# Designing a minibinder for a cytochrome c domain

The target is a cytochrome c domain-containing protein from Terriglobia.

Target sequence: MRLWHLTLPVLAAGLLYGQPQKPVEGGETIYRQRCGGCHGLDGKAQTAIGKKEGMRDLTSADVQKESDTQLTRTIANGRGRMPAYEMILGDERIKAVVGYIREMKQ

Starting binder sequence: MRERYRREAVEALDKLEAVYRDPGATKERREEALAEFIEAYQNYLFMSRPGVDGSEVNKIFKRTRKLPPEEQLEELRRLVEQ

Co-folded model of the target and the binder:
């Protein structure tokens, strides 16, 4: 029987680039639905709630320098006046939101 | 405090209870109903109480989720009605 085409090198290359470089399905939609009210659709937290509650400017260097793991943990666990999302969204959707936030950098 | 937020949390809890007691409900359906309740309750809680910390609320839900379903419903009802 054939060897399954020996594409192992291709799989290794896929692992190297880390997969979630772009918002996965739903990242922008989830952000608009659940995050934009406080952080703004542009991520700058210039909304009334964002200013009152001291929400972070997601486009800032301080936020954007944090690792994907750090951002994911913060969204999952909640922080101060930001609610926790791990039981609302689950890990995959939170990672999708982080991917979308990375696009705000520019 | 907006009465709409409390009403939405109560409605989500009633739906969650119906799903938990439906012998035909899938695990996915139960998880979705719980997520909808948690979101509605957090909206209500953050709107109505100034000192709420999201990470502390998350700990409550993570602990509550480990209980048997009927005990989960009792605890969640207590939280909404406090």
């Amino acid at each position: 029987m054939r060897l399954w085409h020996l594409t192992l090198p291709v799989l290794a290359a896929g692992l190297l680039y880390g997969q979630p470089q772009k918002p996965v399905e739903g990242g922008e939609t989830i952000y608009r639905q659940r995050c934009g009210g406080c952080h703004g659709l542009d991520g700058k937290a210039q909304t009334a709630i964002g200013k009152k509650e001291g929400m972070r400017d997601l486009t800032s260097a301080d936020v954007q320098k944090e690792s994907d793991t750090q951002l994911t943990r913060t969204i999952a666990n909640g922080r101060g006046r930001m609610p926790a999302y791990e039981m609302i969204l689950g890990d995959e959707r939170i990672k999708a939101v982080v991917g979308y936030i990375r696009e705000m950098k520019q | 405090m907006r009465e709409r937020y409390r009403r939405e949390a109560v409605e989500a809890l009633d739906k969650l209870e119906a799903v938990y007691r439906d012998p035909g409900a899938t695990k996915e359906r139960r998880e979705e109903a719980l997520a909808e309740f948690i979101e509605a309750y957090q909206n209500y809680l953050f709107m109505s109480r100034p000192g709420v910390d999201g990470s502390e609320v998350n700990k409550i839900f993570k602990r509550t989720r480990k209980l048997p379903p009927e005990e989960q419903l009792e605890e969640l009802r207590r939280l909404v009605e406090q």

All structures and effects on binding are computed rather than measured, with each verdict reflecting how a predictive model rates the interface.

## Charged side chains and their neighbours

Q: What happens with alanine in place of Lys62, on the binder's helix 3?

A: The modelled interface deteriorates. Lys62 lies against target Glu86 and forms a salt bridge with it, whereas alanine only grazes target Met87. Losing the charge pair is the likely cost, and the starting design remains the incumbent.

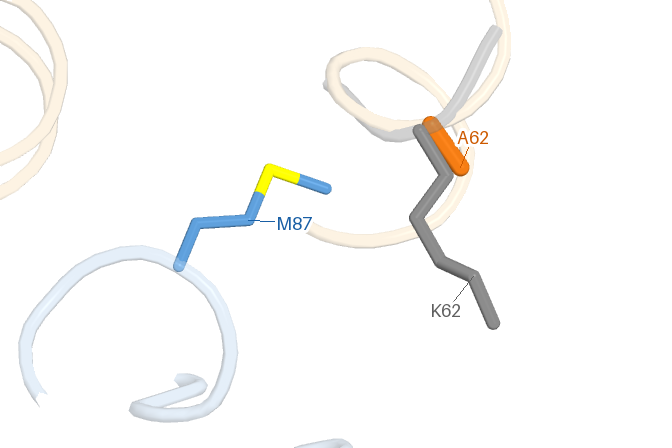
Alanine (orange) in place of binder Lys62 (gray) near target Met87 (blue), with the old binder laid onto the new pose. The close-ups each come from a single predicted structure, whose polar contacts are dashed; only those that persist from model to model count as bonds in the text.

Q: How does tyrosine fare in place of Glu39, on the binder's helix 2?

A: The modelled interaction is about as strong as before, so the swap is not kept. Tyrosine retains contact with target Ile88 and reaches Pro83, while binder Glu36 takes over the salt bridge to target Arg34. Binder Gln42 and Asn58 also gain contacts, but backbone hydrogen bonds to target Gly80 and Arg81 disappear. The gains and losses may cancel.

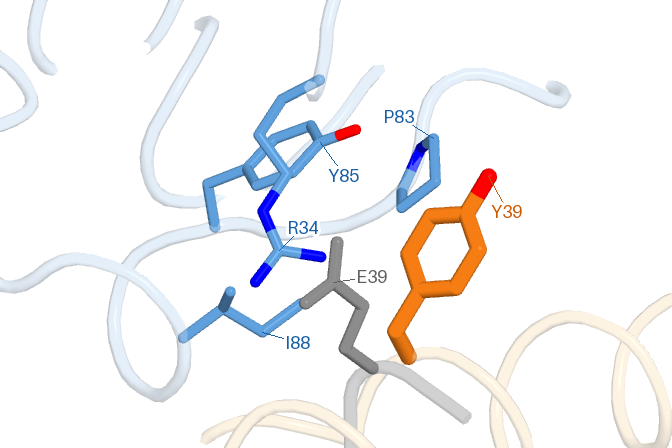
Tyrosine in place of binder Glu39, with target Arg34, Pro83, Tyr85 and Ile88.

Q: What about lysine in place of Arg49, in the binder's loop between those helices?

A: This variant is roughly level with the incumbent, which stays. Both residues hydrogen-bond to target Arg81 through their own backbone, so the side chain probably matters little.

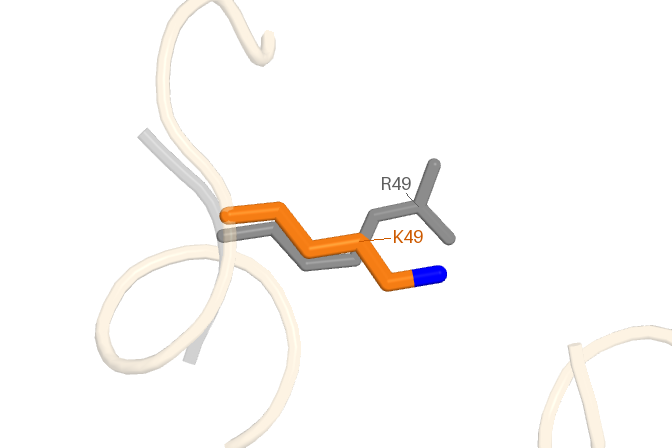
Lysine in place of binder Arg49, with no target residue near enough to show.

Q: What comes of combining tryptophan in place of binder Glu39, valine in place of Gln42 and asparagine in place of Asp53?

A: The modelled interaction gets much weaker. Tryptophan rests against target Arg34, Tyr85 and Ile88 but cannot form a salt bridge, and binder Glu36 again pairs with that arginine. Valine, also on helix 2, still touches target Pro83 but lacks glutamine's hydrogen bond to the backbone of target Ala84. Loop residue 53 skims target Gly80 either way, while binder Asn58 and Lys62 stop packing against target Glu86. No single swap can be blamed, and none is kept.

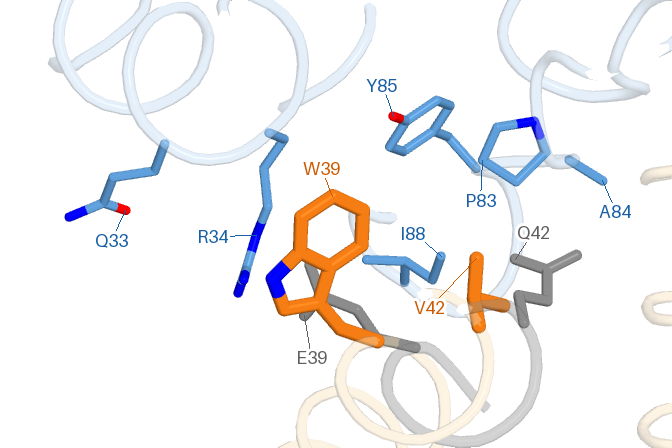
Tryptophan and valine in place of binder Glu39 and Gln42, near target Arg34, Pro83, Ala84, Tyr85 and Ile88.

Q: What does glutamate do in place of binder Lys62?

A: The modelled interface deteriorates sharply. Glutamate touches target Met87, but it puts a negative charge beside target Glu86, where lysine offers a positive one. Binder Asn58 also loses its hydrogen bond and packing with that target residue. Repulsion would explain why this costs more than alanine does.

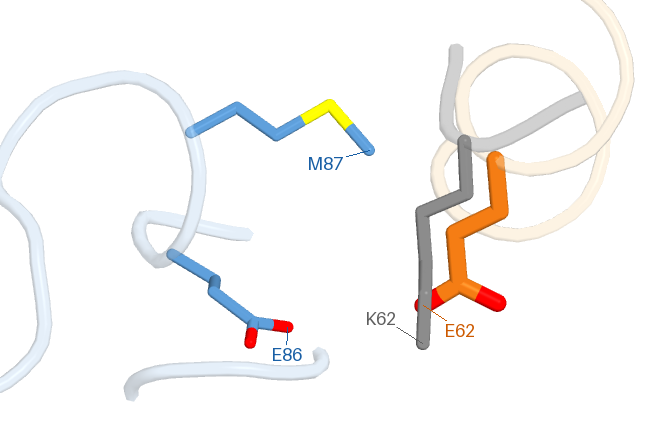
Glutamate in place of binder Lys62, beside target Glu86 and Met87.

## Packing along helices 2 and 3

Q: How does the binder respond to valine in place of Phe46, on helix 2?

A: The variant is far inferior by the score. Phe46 lies against target Arg81 and Pro83, and its backbone hydrogen-bonds to that arginine. Valine may be too short to replace the ring, but the variant cannot be placed reliably on the target, so its contacts are unknown.

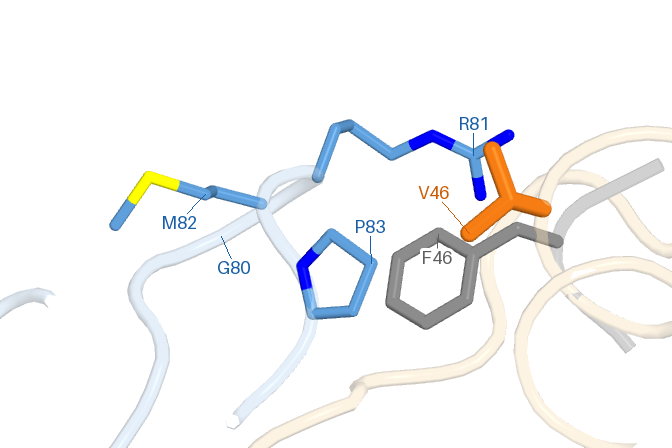
Valine in place of binder Phe46, laid onto the earlier design's pose beside target Gly80, Arg81, Met82 and Pro83.

Q: And leucine in place of binder Lys62?

A: The modelled interaction gets weaker. Leucine makes only glancing contact with target Glu86 and Met87, and its hydrophobic bulk apparently cannot make up for the salt bridge.

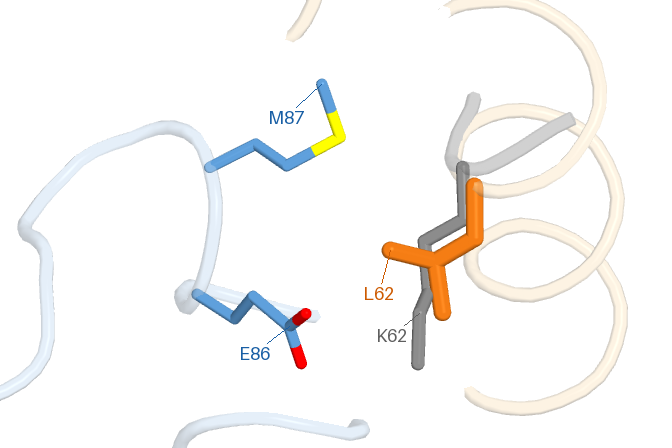
Leucine in place of binder Lys62, with target Glu86 and Met87.

Q: What follows from leucine in place of Ala35, on the binder's helix 2?

A: The modelled interface deteriorates greatly. Alanine sits against target Ile88, while the leucine variant yields no trustworthy arrangement of the two proteins. There may be too little room for a larger side chain.

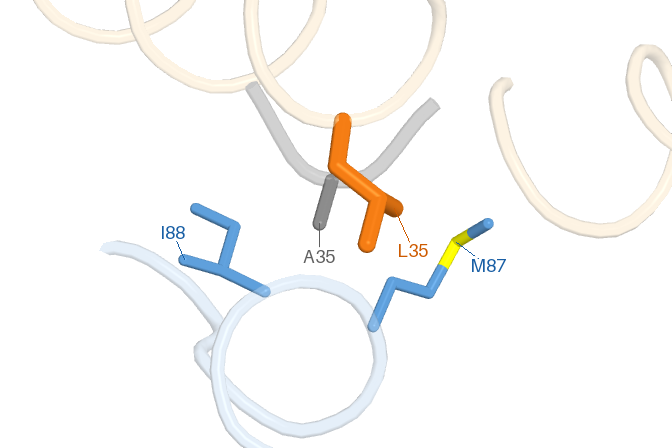
Leucine in place of binder Ala35, near target Met87 and Ile88.

Q: What if the binder has serine in place of Met1, glutamate in place of Arg29 and histidine in place of Asn58?

A: The modelled interface improves, and all three swaps pass into a new incumbent. Position 1, at the chain's start, and position 29, on helix 2, have no consistent target contact before or after. On helix 3, histidine preserves asparagine's packing against target Ala84 and Glu86 and its hydrogen bond to the latter, and also reaches target Asn77 and Met87. Binder Lys62 loses its packing and salt bridge with target Glu86. The broader polar ring plausibly outweighs that loss, although histidine is not tested alone.

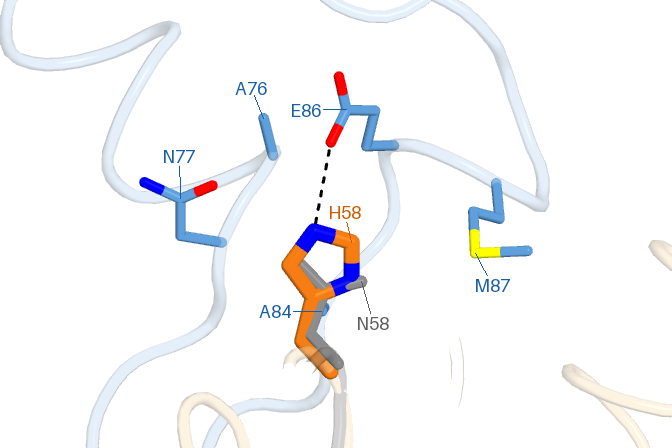
Histidine in place of binder Asn58, among target Ala76, Asn77, Ala84, Glu86 and Met87.

Q: What is the effect of isoleucine in place of binder Gln42?

A: The modelled interaction becomes far weaker. Isoleucine still meets target Pro83, but it has no amide to hydrogen-bond with the backbone of target Ala84. Binder Asp53 also loses a hydrogen bond to target Gly80. Together with the earlier valine-containing variant, this suggests that packing alone is insufficient at position 42.

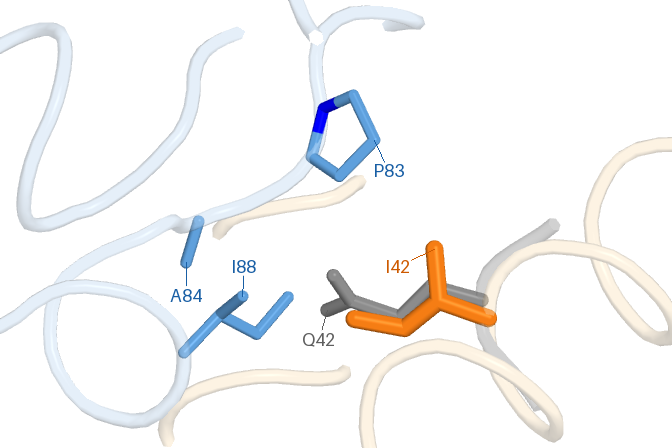
Isoleucine in place of binder Gln42, with target Pro83, Ala84 and Ile88.

Q: How does leucine do in place of Phe61, on the binder's helix 3?

A: This variant is superior by the score and becomes the incumbent. Phenylalanine presses against target Met87, which leucine hardly reaches, and the hydrogen bond from binder Asp53 to target Gly80 disappears. These contacts do not explain the gain.

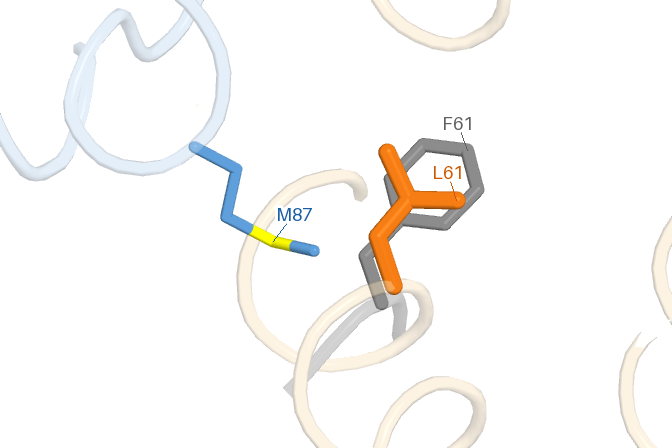
Leucine in place of binder Phe61, next to target Met87.

## The connecting loop and its flanking helices

Q: What happens with tyrosine in place of Arg49, in the binder's loop?

A: The modelled interface holds about steady, and arginine stays. The backbone hydrogen bond to target Arg81 persists, as it does with lysine, again suggesting a tolerant position. Binder Lys62 regains its salt bridge to target Glu86 without a clear benefit.

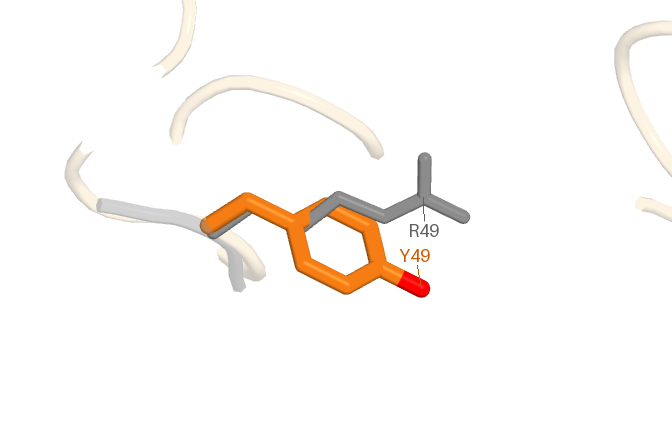
Tyrosine in place of binder Arg49, with no target residue close enough to appear.

Q: What about arginine in place of Glu28, on the binder's helix 2?

A: By the score there is little to choose between them, so the incumbent stands. Glutamate has no lasting target contact, and arginine brings a positive charge near target Lys22. Any repulsion between these flexible side chains seems unimportant.

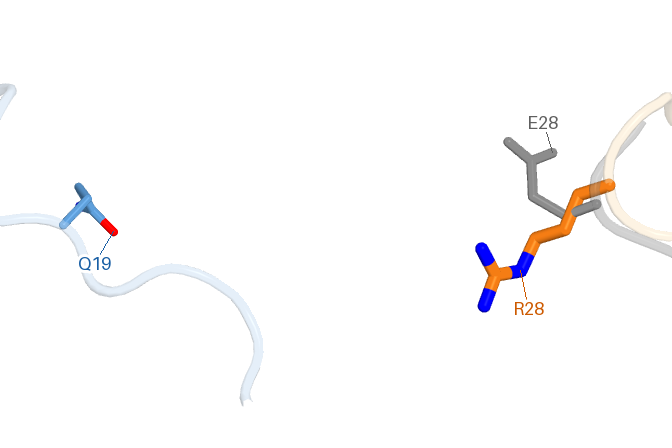
Arginine in place of binder Glu28, with target Gln19.

Q: How does valine compare in place of Ile38, further along the same helix?

A: The modelled interaction is essentially unchanged, and the swap is not carried forward. Valine is one carbon smaller but still nestles against target Met87 and Ile88. Either branched hydrophobic residue appears to suit this patch.

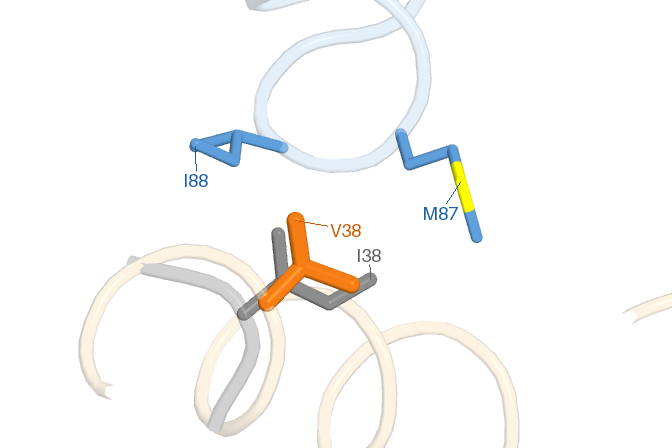
Valine in place of binder Ile38, beside target Met87 and Ile88.

Q: What does glutamine do in place of binder Leu61?

A: The modelled interface deteriorates, so leucine stays. Glutamine makes fuller contact with target Met87, and binder Lys62 now touches that methionine too. A polar amide may be a poor partner for it, but nonpolar phenylalanine also trails leucine, so size or shape probably matters as well.

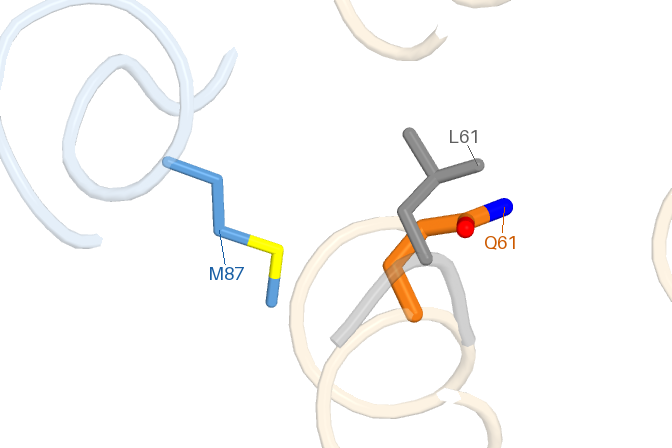
Glutamine in place of binder Leu61, next to target Met87.

Q: What results from serine in place of binder Glu28, arginine in place of Ile38 and alanine in place of Ser55?

A: The combination is far inferior by the score and is dropped. Position 28 still has no regular target partner, and position 55, on helix 3, brushes target Asn77, Gly78 and Arg79 either way. Arginine keeps contact with target Met87, joined by binder Lys62, but loses target Ile88. A charge on this hydrophobic patch is the likeliest cause, though the swap is not isolated.

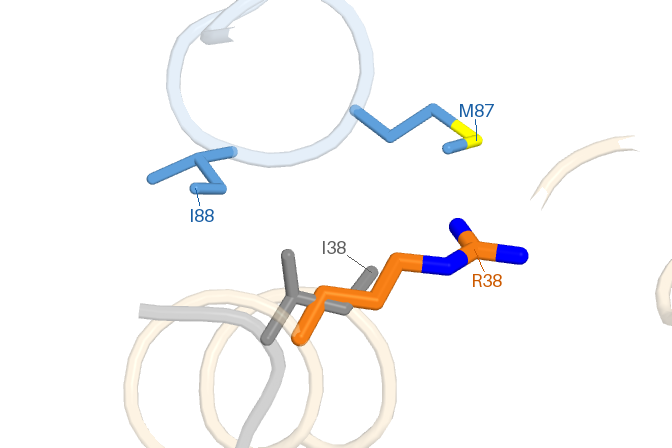
Arginine in place of binder Ile38, with target Met87 and Ile88.

## Where the loop meets helix 3

Q: How does alanine fare in place of Gly54, at the start of the binder's helix 3?

A: The modelled interaction gets weaker. Alanine retains glycine's main-chain hydrogen bond with target Gly80 and adds packing against target Gly78 and Pro83, while binder Lys62 recovers its salt bridge to target Glu86. The contacts offer no clear reason for the decline.

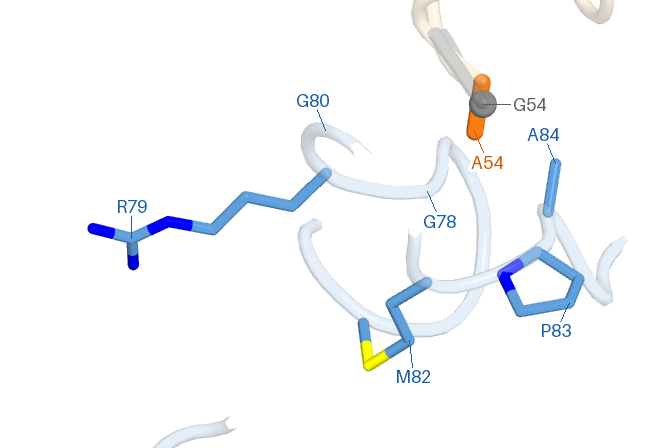
Alanine in place of binder Gly54, near target Gly78, Gly80, Met82 and Pro83.

Q: How does phenylalanine fare in place of binder Gly54?

A: The modelled interaction gets stronger, and this variant becomes the incumbent. The main-chain bond to target Gly80 survives, and phenylalanine lies across target Arg81, Met82 and Pro83. Binder Phe46 trades contact with target Pro83 for target Glu53, binder Val52 settles against target Arg81, and binder Asp53 again hydrogen-bonds to the backbone of target Gly80. Given the alanine result, the benefit probably comes from the ring's reach across this target loop and the adjustments around it.

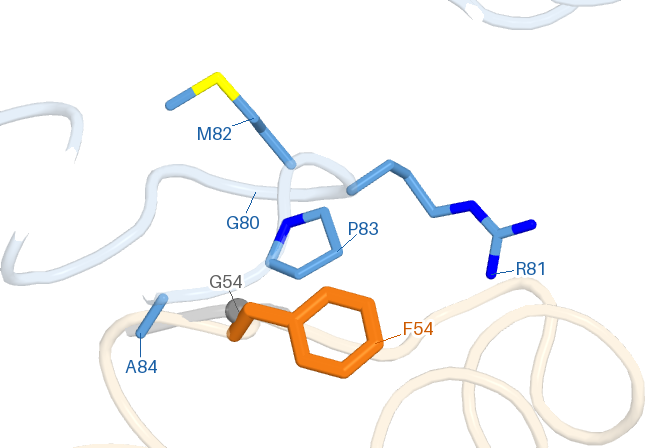
Phenylalanine in place of binder Gly54, with target Gly80, Arg81, Met82, Pro83 and Ala84.

## The whole interface

The best design overall has serine in place of Met1, glutamate in place of Arg29, phenylalanine in place of Gly54, histidine in place of Asn58 and leucine in place of Phe61. It is far superior to the starting design by the score, and its interface is predicted with confidence.

Final binder sequence: SRERYRREAVEALDKLEAVYRDPGATKEEREEALAEFIEAYQNYLFMSRPGVDFSEVHKILKRTRKLPPEEQLEELRRLVEQ

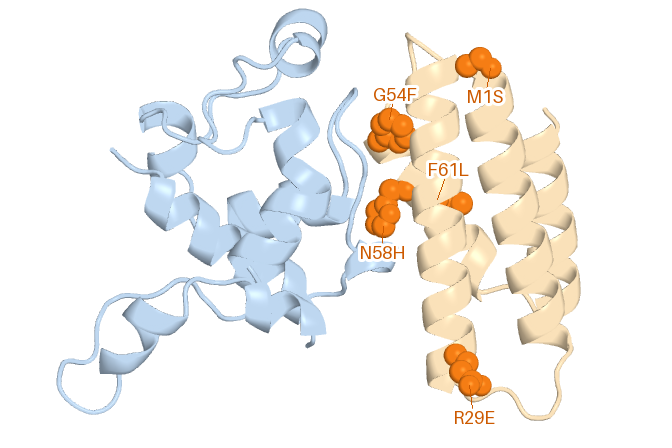
The final complex, with the target pale blue, the binder pale orange and side chains that differ from the start as orange spheres.

Along the target loop from Gly80 to Ala84, the predictions favor aromatic packing combined with backbone hydrogen bonds. That means phenylalanine at binder positions 46 and 54, and glutamine at 42 to bond with target Ala84. Binder position 49 works through its backbone and accepts arginine, lysine or tyrosine.

Around target Met87 and Ile88, they favor closely sized nonpolar residues on the binder: alanine at 35, isoleucine or valine at 38 and leucine at 61. Binder Arg65 also rests on target Met87, but is untested. In the best design, target Glu86 takes a hydrogen bond from binder His58 and a salt bridge from binder Lys62. Target Arg34 pairs with binder Glu39, although tyrosine does about as well there.

On the binder, the predictions argue against replacing Lys62 with alanine, leucine or especially glutamate, enlarging Ala35, shrinking Phe46 or making Gln42 nonpolar. They also disfavor alanine at 54, glutamine at 61 and, less certainly, arginine at 38.